# Mutations at an Antibody Interface: Peptide ABC Transporter Substrate-Binding Protein

The target is a bacterial peptide ABC transporter substrate-binding protein.

Target sequence: MPTIQVEGRGSFQVEEGTKLVLALEDNDVDILHRCGGNARCTTCRVEVLAGDAGPVEEAEAKILDAKGFREENIRLSCQIRVQSDLTVKPVMTATDSGMDPGTRPQD

Starting antibody, heavy-chain then light-chain variable domain, each numbered sequentially: VH: QVQLVESGAEVKKPGSSVKVSCKASGGSLSTGAISWVRQAPGRGLEWMGRFFPAKDEANYAQNFPGRVTITADKSTSTVYMELRSLTSDDTAVYYCAREFGTYAMAVWGQGTMVTVSS VL: AIRMTQSPSTLSASVGDRVTITCRASQTIYTRLAWYQQKPGKAPKLLIYDADELMSGVPSRFSGSGSGTEFTLTISSLQPDDFATYYCQQGKQDEEFTFGQGTRLEIK

Backbone model:
């Protein structure tokens, strides 16, 4: 079972293929997902500090390129299926913003 | 959710130091960086520096060479900003703010007025 | 440090007007630009992050646009509550944060 390390918050294990944004939310990480996990916003973004987050599909690539996030090791957690150990840093959280996280993303 | 509560107003003499506190009442210091921003009366906003609780590190603006130290006490969820060698040009309201999205400042303290007079 | 230049410095407008405030960066900041509203005696309030993303609870008459070096804040139909000073702020990775000089919006 892959281990997800979250900078400054500890770690947890998930089933292989779990959507990262859901893994974070279900393990008490208050990451934002304001568009509901549809690659139409960037509030679910994470910094990938270590590990292989997998391929960047067309919808994710378009928004990351438009925002210049490719240069910053940024991925959208709603677009990552966990296949192996990852170390990540959530960028935008409810605690830091006072915002509601948004609708729970679909699996 | 997170509220930032700053310490009370200060009146200081030139040449002294001031230490302003910023307490996170609704959350943990480990969630994100805290910035310090000041505003002289009738003037604009000036970023002073930021503290990363997870790394126990700080970065400082070039305009305050050697005069600013930002520290934290995780047990009390409090960040401190100390400004040394005060002059009348340092008279300002000092804000702490929690960063969101690694730069935007979504949650602000109420501000601490520091008056430096001879 | 990246210099942020706001214009105009002061803007007078009537209720119902469309208002635009411009912020220019001395080098590309991609979309790492925030807009703040500040009323006298109060802390700044974050309105927009990432150039065009509206904070929860901010009226939809506020909008932002731009990327690279030129950014705008638009109020589509000015209301009396919008009297305030507005600041832009860049947050480019690995740089000091800097604010624009501010735009004081006065309601005629």
């Amino acid at each position: 079972m892959p281990t997800i390390q979250v900078e400054g918050r500890g770690s947890f294990q998930v089933e292989e293929g779990t959507k990262l944004v859901l893994a974070l939310e279900d393990n008490d990480v208050d990451i934002l997902h304001r568009c509901g996990g549809n690659a139409r916003c960037t509030t679910c973004r994470v910094e990938v500090l270590a590990g292989d987050a997998g391929p960047v599909e067309e919808a994710e690539a378009k928004i990351l390129d438009a925002k210049g996030f490719r240069e910053e090791n940024i991925r959208l957690s709603c677009q990552i299926r966990v296949q192996s150990d990852l170390t990540v840093k959530p960028v935008m959280t409810a605690t830091d913003s006072g915002m509601d996280p948004g609708t729970r993303p679909q699996d | 959710q997170v509220q930032l509560v700053e310490s009370g107003a200060e009146v200081k003499k030139p040449g002294s130091s001031v230490k302003v506190s910023c307490k996170a009442s609704g959350g943990s210091l480990s969630t994100g960086a805290i910035s310090w921003v000041r505003q002289a009366p009738g003037r604009g906003l000036e970023w002073m520096g930021r503290f990363f609780p997870a790394k126990d590190e700080a970065n400082y603006a070039q305009n305050f060479p050697g005069r600013v130290t930002i520290t934290a006490d995780k047990s009390t969820s409090t960040v401190y900003m100390e400004l040394r060698s005060l002059t009348s040009d340092d008279t300002a309201v000092y804000y702490c703010a929690r960063e969101f999205g690694t730069y935007a400042m979504a949650v602000w303290g109420q501000g601490t007025m520091v008056t430096v007079s001879s | 440090a990246i210099r942020m230049t706001q214009s105009p410095s002061t803007l007078s407008a009537s209720v119902g007007d469309r208002v635009t405030i411009t912020c220019r960066a001395s080098q590309t900041i991609y979309t790492r630009l925030a807009w703040y509203q500040q009323k006298p005696g109060k802390a700044p309030k974050l309105l927009i992050y990432d150039a065009d993303e509206l904070m929860s609870g901010v009226p939809s008459r506020f909008s932002g646009s731009g990327s690279g070096t030129e950014f705008t804040l638009t109020i589509s139909s000015l209301q009396p509550d919008d009297f305030a000073t507005y600041y832009c702020q860049q947050g480019k990775q690995d740089e000091e944060f800097t604010f624009g000089q501010g735009t004081r919006l006065e309601i005629k």

Every structure and every outcome here is computed, not measured: a model predicts the complex, and its confidence in the interface stands in for the effect of each mutation.

## Heavy-chain leucine in place of Gly101

The starting antibody is our first parent sequence. In its CDR-H3 loop, we put leucine in place of heavy-chain Gly101. Keep or toss, binding-wise?

Result: Toss; predicted binding worsens by a large margin. In the parent sequence, Gly101 only skims the target's Arg45, Val91 and Met92. With leucine, the model no longer settles on a placement for the antibody. Glycine has no side chain, so the likely problem is the added bulk. The parent sequence stays as it was.

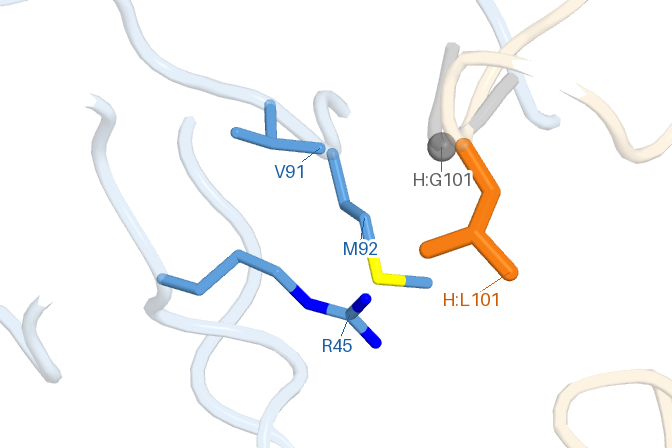
Heavy-chain leucine in place of Gly101, near target Arg45, Val91 and Met92; the old side chain is gray, the new one orange and the target's residues blue. Each close-up shows one of several predicted models, with close polar atoms joined by dashes; the discussion ignores those that don't recur across predictions.

## Light-chain phenylalanine in place of Arg32

Now CDR-L1, where phenylalanine goes in place of light-chain Arg32. Choose one label for this mutation: beneficial, detrimental or neutral.

Result: Detrimental, and strongly so in the prediction. Arg32 forms a salt bridge with the target's Glu72, whereas the phenylalanine mutant has no reliable pose at all. Phenylalanine carries no charge to offer that glutamate, which probably accounts for at least part of the loss. The parent sequence is unchanged.

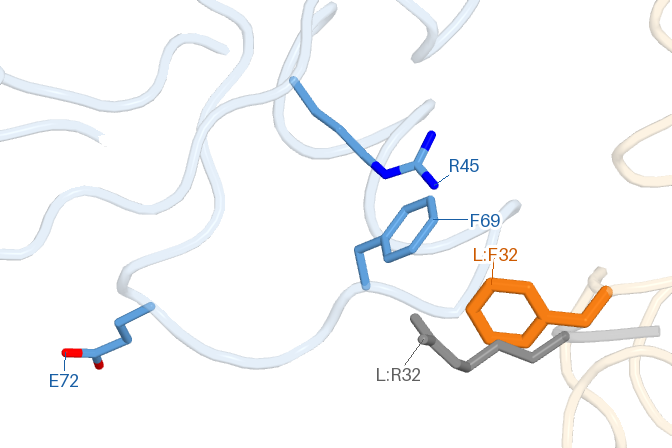
Light-chain phenylalanine in place of Arg32, with target Arg45, Phe69 and Glu72.

## Heavy-chain histidine in place of Glu99

Back in CDR-H3, histidine goes in place of heavy-chain Glu99. What would you expect if this mutant were tested against the target?

Result: Expect much weaker binding, according to the prediction. The contacts don't tell us why. Glu99 merely grazes the target's Asp96, a residue of the same charge, so little of value seems to be lost there. Even so, the mutant gives no dependable pose. The parent sequence is still the starting antibody.

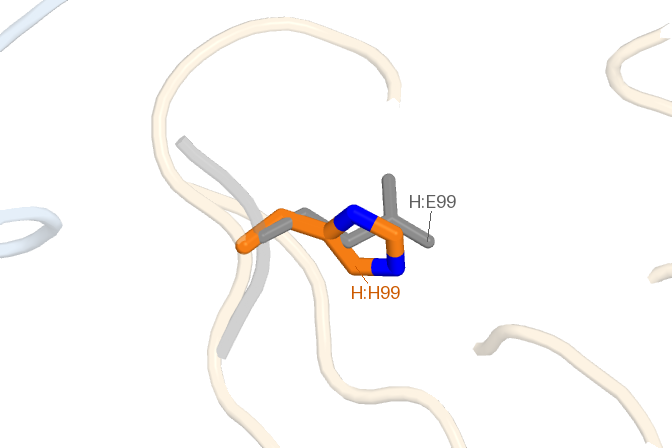
Heavy-chain histidine in place of Glu99, laid onto the earlier design's pose; no target residue is close enough to be drawn.

## Heavy-chain aspartate in place of Gly101

We return to heavy-chain Gly101, this time with aspartate in its place. True or false: this mutation makes the antibody a weaker binder of the target?

Result: True; it is predicted to become much weaker. Gly101 has the same slight contacts as before, with Arg45, Val91 and Met92 of the target, and again the mutant yields no trustworthy placement. Aspartate could in principle attract Arg45, yet that doesn't rescue it. As with leucine, the position seems not to tolerate a side chain. The parent sequence stands.

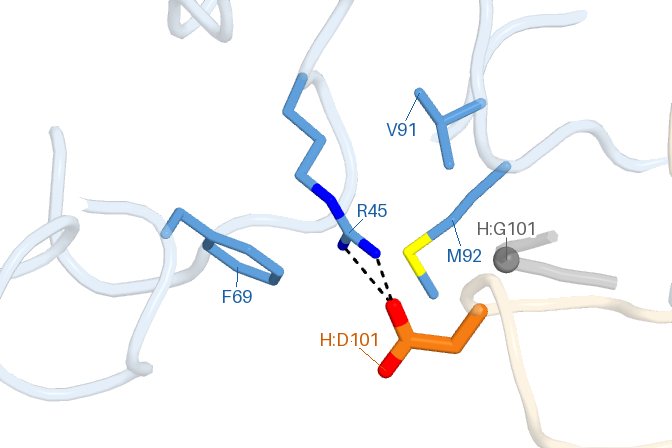
Heavy-chain aspartate in place of Gly101, with target Arg45, Phe69, Val91 and Met92.

## Heavy-chain arginine in place of Thr102

One residue along in CDR-H3, arginine goes in place of heavy-chain Thr102. Which direction does binding move?

Result: Upward, in the prediction. Thr102 hardly meets the target's Val91. Arg102 packs against that valine and adds a salt bridge with the target's Glu47. A long, positive side chain plausibly suits this acidic spot better than a short, neutral one. Elsewhere, heavy-chain Ser30 gains a hydrogen bond to the backbone of the target's Gly8. Arg102 is carried forward in the new parent sequence.

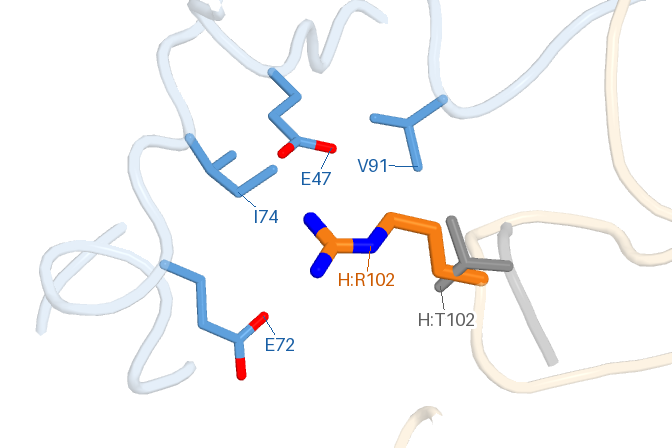
Heavy-chain arginine in place of Thr102, with target Glu47, Glu72, Ile74 and Val91.

## Light-chain aspartate in place of Ser56

In CDR-L2, aspartate goes in place of light-chain Ser56. After this mutation, does binding to the target go down?

Result: No, it is predicted to go up instead. Ser56 packs on the target's Met99. Asp56 keeps that contact, forms a salt bridge with the target's Arg34, and hydrogen-bonds to the backbone of its Asp100. The likely benefit is a negative charge facing a positive one. Asp56 joins Arg102 in the parent sequence.

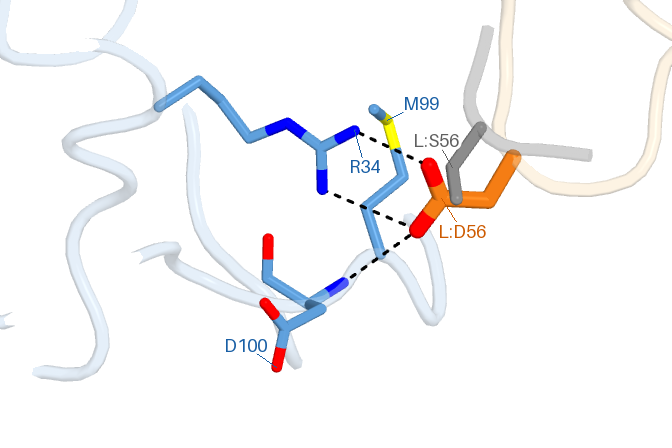
Light-chain aspartate in place of Ser56, with target Arg34, Met99 and Asp100.

## Heavy-chain glutamine in place of Phe100

In CDR-H3 again, glutamine goes in place of heavy-chain Phe100. Keep or toss?

Result: Toss; predicted binding worsens. Phe100 packs on four target residues: Leu32, Met92, Ser97 and Met99. Gln100 holds on to Met92 and Ser97 but loses Leu32 and Met99. A polar side chain is probably a poorer partner for this largely greasy patch. The parent sequence does not change.

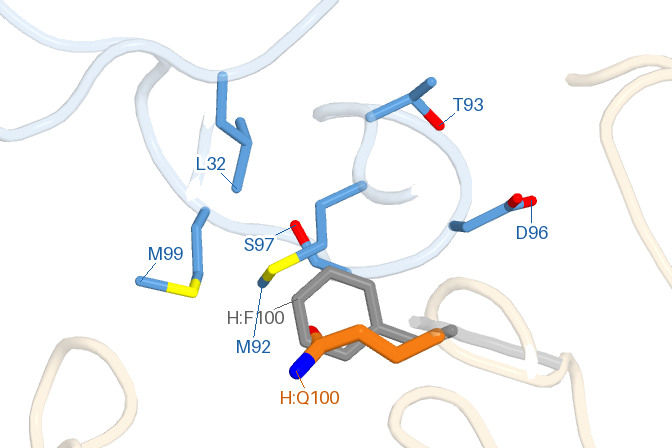
Heavy-chain glutamine in place of Phe100, with target Leu32, Met92, Thr93, Asp96, Ser97 and Met99.

## Heavy-chain lysine in place of Phe100

At the same position, lysine goes in place of Phe100. Beneficial, detrimental or neutral?

Result: Detrimental, with a large predicted loss. The phenylalanine's four packing partners are as before, but this mutant has no pose the model can stand behind. Lysine is charged as well as non-aromatic, so it likely suits those nonpolar neighbors badly. We keep the parent sequence with Phe100.

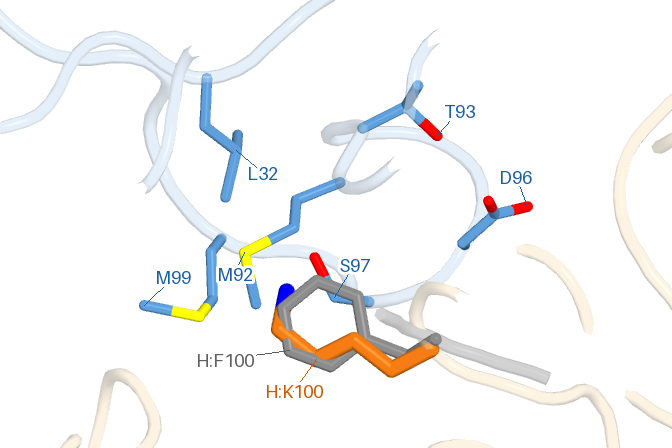
Heavy-chain lysine in place of Phe100, laid onto the earlier design's pose, with target Leu32, Met92, Thr93, Asp96, Ser97 and Met99.

## Heavy-chain isoleucine in place of Gly101

Gly101 comes up once more, now with isoleucine in its place. What would you expect of this mutant?

Result: Expect much weaker binding, by the prediction. In the current parent sequence, Gly101 shares a backbone-to-backbone hydrogen bond with the target's Val91. Ile101 packs on Val91 and Met92 instead, and that hydrogen bond disappears. The extra greasy contact evidently doesn't compensate, and bulk is again the likely culprit. The parent sequence remains.

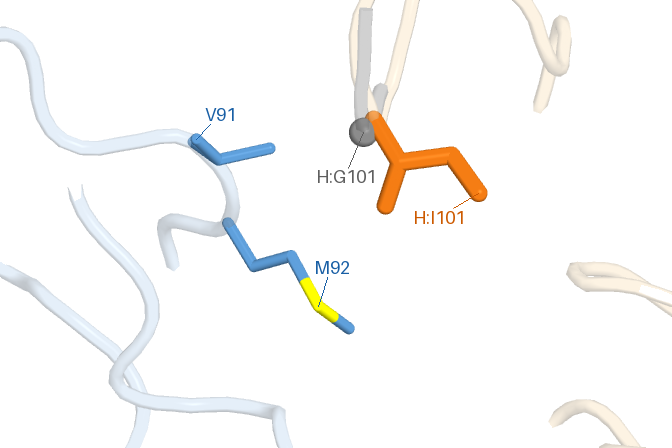
Heavy-chain isoleucine in place of Gly101, with target Val91 and Met92.

## Heavy-chain isoleucine in place of Ala106

Near the end of CDR-H3, isoleucine goes in place of heavy-chain Ala106. True or false: the antibody becomes a weaker binder?

Result: True; it is predicted to become much weaker. Both side chains pack on the target's Ser97, so the local contact alone doesn't explain the drop. Nearby, heavy-chain Gln1 loses its packing on the target's Gly98, and heavy-chain Val2 its backbone pairing with Thr95. Perhaps the larger side chain crowds its surroundings. The parent sequence keeps Ala106.

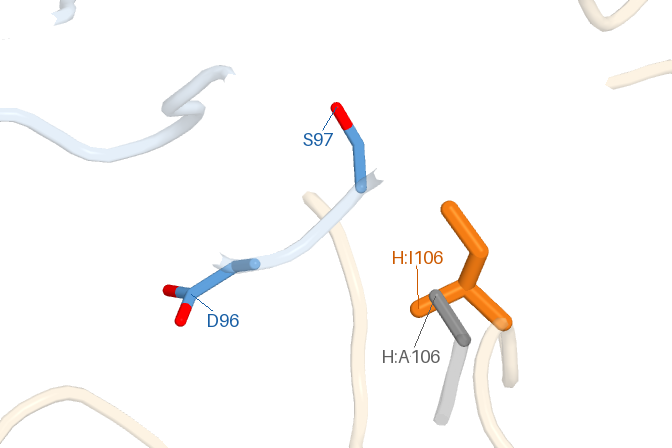
Heavy-chain isoleucine in place of Ala106, with target Asp96 and Ser97.

## Heavy-chain glutamate in place of Thr31

Over to CDR-H1, where glutamate goes in place of heavy-chain Thr31. Which direction does binding move?

Result: Upward, in the prediction. Thr31 packs on the target's Arg9. Glu31 does too, but adds a salt bridge with that arginine, and its backbone hydrogen-bonds to the target's Lys89. Opposite charges meeting is the probable gain. Glu31 joins Arg102 and light-chain Asp56 in the parent sequence.

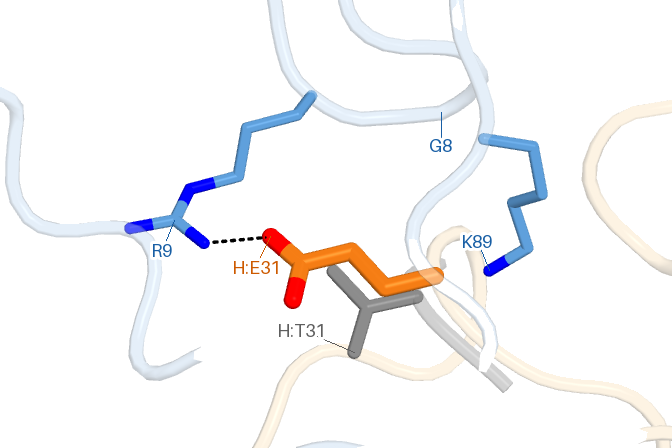
Heavy-chain glutamate in place of Thr31, with target Gly8, Arg9 and Lys89.

## Heavy-chain glycine in place of Ala54

In CDR-H2, glycine goes in place of heavy-chain Ala54, a difference of one methyl group. Does binding go down?

Result: Yes, it is predicted to go down. Ala54 packs on the target's Glu7, while Gly54 makes no lasting contact. The backbone hydrogen bond from Glu31 to Lys89 vanishes as well. Losing even a small side chain seems to cost something here. The parent sequence is unaltered.

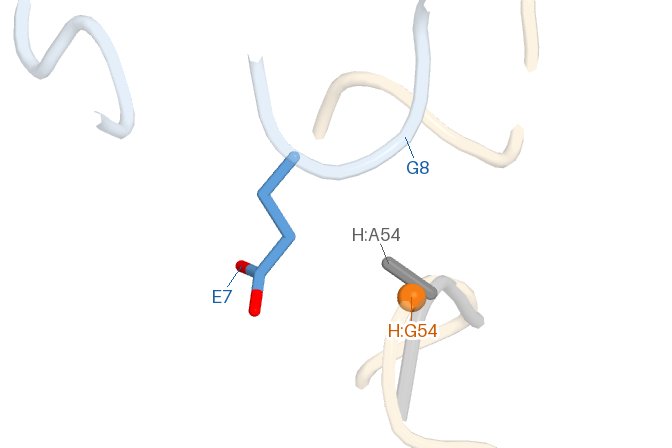
Heavy-chain glycine in place of Ala54, with target Glu7 and Gly8.

## Light-chain tyrosine in place of Phe97

In CDR-L3, tyrosine goes in place of light-chain Phe97, adding one hydroxyl group. Keep or toss?

Result: Toss; predicted binding worsens. Neither residue holds a steady contact with the target, and heavy-chain Arg102 even gains a salt bridge with the target's Glu72. The contacts therefore leave the decline unexplained. Phe97 stays in the parent sequence.

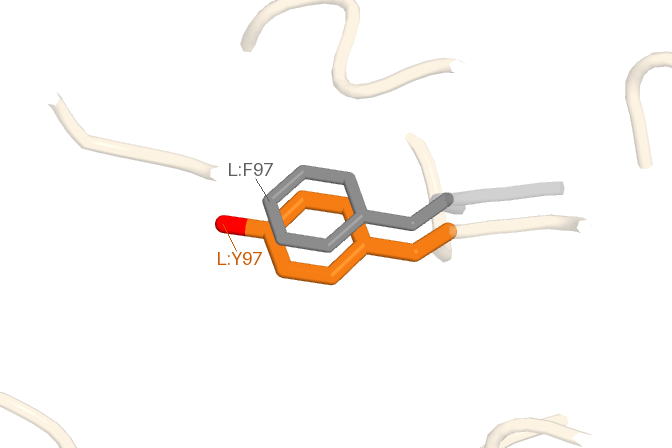
Light-chain tyrosine in place of Phe97; no target residue is close enough to be drawn.

## Heavy-chain aspartate in place of Tyr103

In CDR-H3, aspartate goes in place of heavy-chain Tyr103. Beneficial, detrimental or neutral?

Result: Beneficial, in the prediction. Tyr103 has no steady target contact, and Asp103 only brushes Arg45 and Phe69. The clearer changes are next door: Arg102 adds a salt bridge with the target's Glu72 and packs on Ile74. On the other side of the ledger, light-chain Asp52 loses its salt bridge with Lys67. Asp103's charge may suit nearby Arg45, but that is tentative. Asp103 enters the parent sequence.

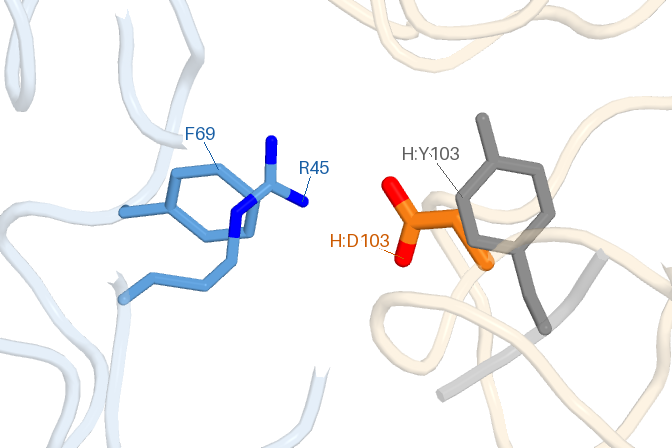
Heavy-chain aspartate in place of Tyr103, with target Arg45 and Phe69.

## Heavy-chain leucine in place of Arg102

Arg102, itself an earlier mutation, now gives way to leucine. What would you expect?

Result: Expect weaker binding, by the prediction. Arg102 has salt bridges with the target's Glu47 and Glu72, a hydrogen bond to Asn73, and packing on Glu47, Ile74 and Val91. Leu102 retains only the packing on Glu47 and Val91. Asp103 gains a salt bridge with Arg45, which isn't enough to offset the change. The lost positive charge is the likely reason. The parent sequence keeps Arg102.

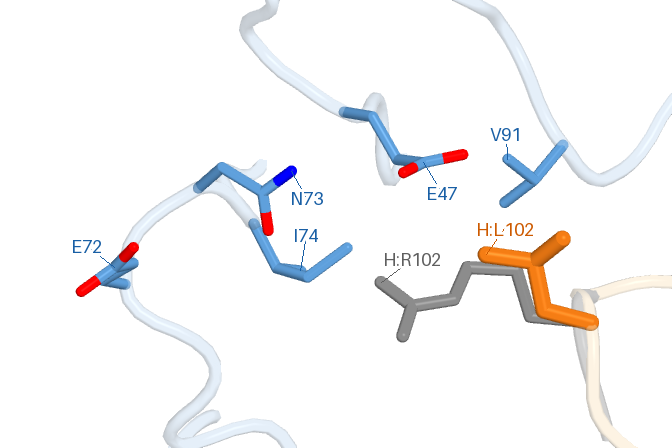
Heavy-chain leucine in place of Arg102, with target Glu47, Glu72, Asn73, Ile74 and Val91.

## The final antibody

The best design is the last parent sequence, with four mutations: heavy-chain Glu31, Arg102 and Asp103, and light-chain Asp56. It is predicted to bind far better than the starting antibody.

Final sequence: VH: QVQLVESGAEVKKPGSSVKVSCKASGGSLSEGAISWVRQAPGRGLEWMGRFFPAKDEANYAQNFPGRVTITADKSTSTVYMELRSLTSDDTAVYYCAREFGRDAMAVWGQGTMVTVSS VL: AIRMTQSPSTLSASVGDRVTITCRASQTIYTRLAWYQQKPGKAPKLLIYDADELMDGVPSRFSGSGSGTEFTLTISSLQPDDFATYYCQQGKQDEEFTFGQGTRLEIK

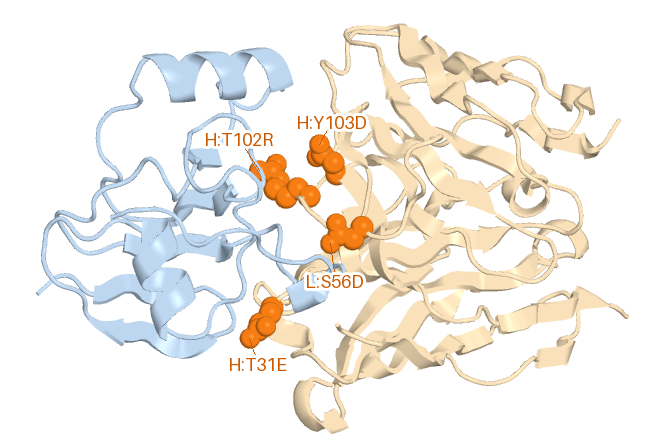
The whole final complex, target pale blue and antibody pale orange, with the side chains that differ from the start as orange spheres.

## What this target wants from a binder

The predictions favor matching charge with opposite charge. Heavy-chain position 102 wants a long, positive side chain facing Glu47 and Glu72; threonine and leucine both fare worse there. Light-chain Arg32 also serves Glu72, and phenylalanine cannot replace it. Negative side chains suit heavy-chain position 31, facing Arg9, and light-chain position 56, facing Arg34. Aspartate at heavy-chain 103 helps too, though its own contacts are faint.

Heavy-chain position 100 favors an aromatic, nonpolar side chain against Leu32, Met92 and Met99; avoid glutamine and, above all, lysine. Position 101 should stay glycine, since leucine, aspartate and isoleucine all bring large predicted losses. Small alanines fit best among the residues tried at heavy-chain 54 and 106: glycine is too little at the first, isoleucine apparently too much at the second.

Finally, leave heavy-chain Glu99 and light-chain Phe97 alone. The substitutions tried there are predicted to hurt, for reasons the contacts don't show.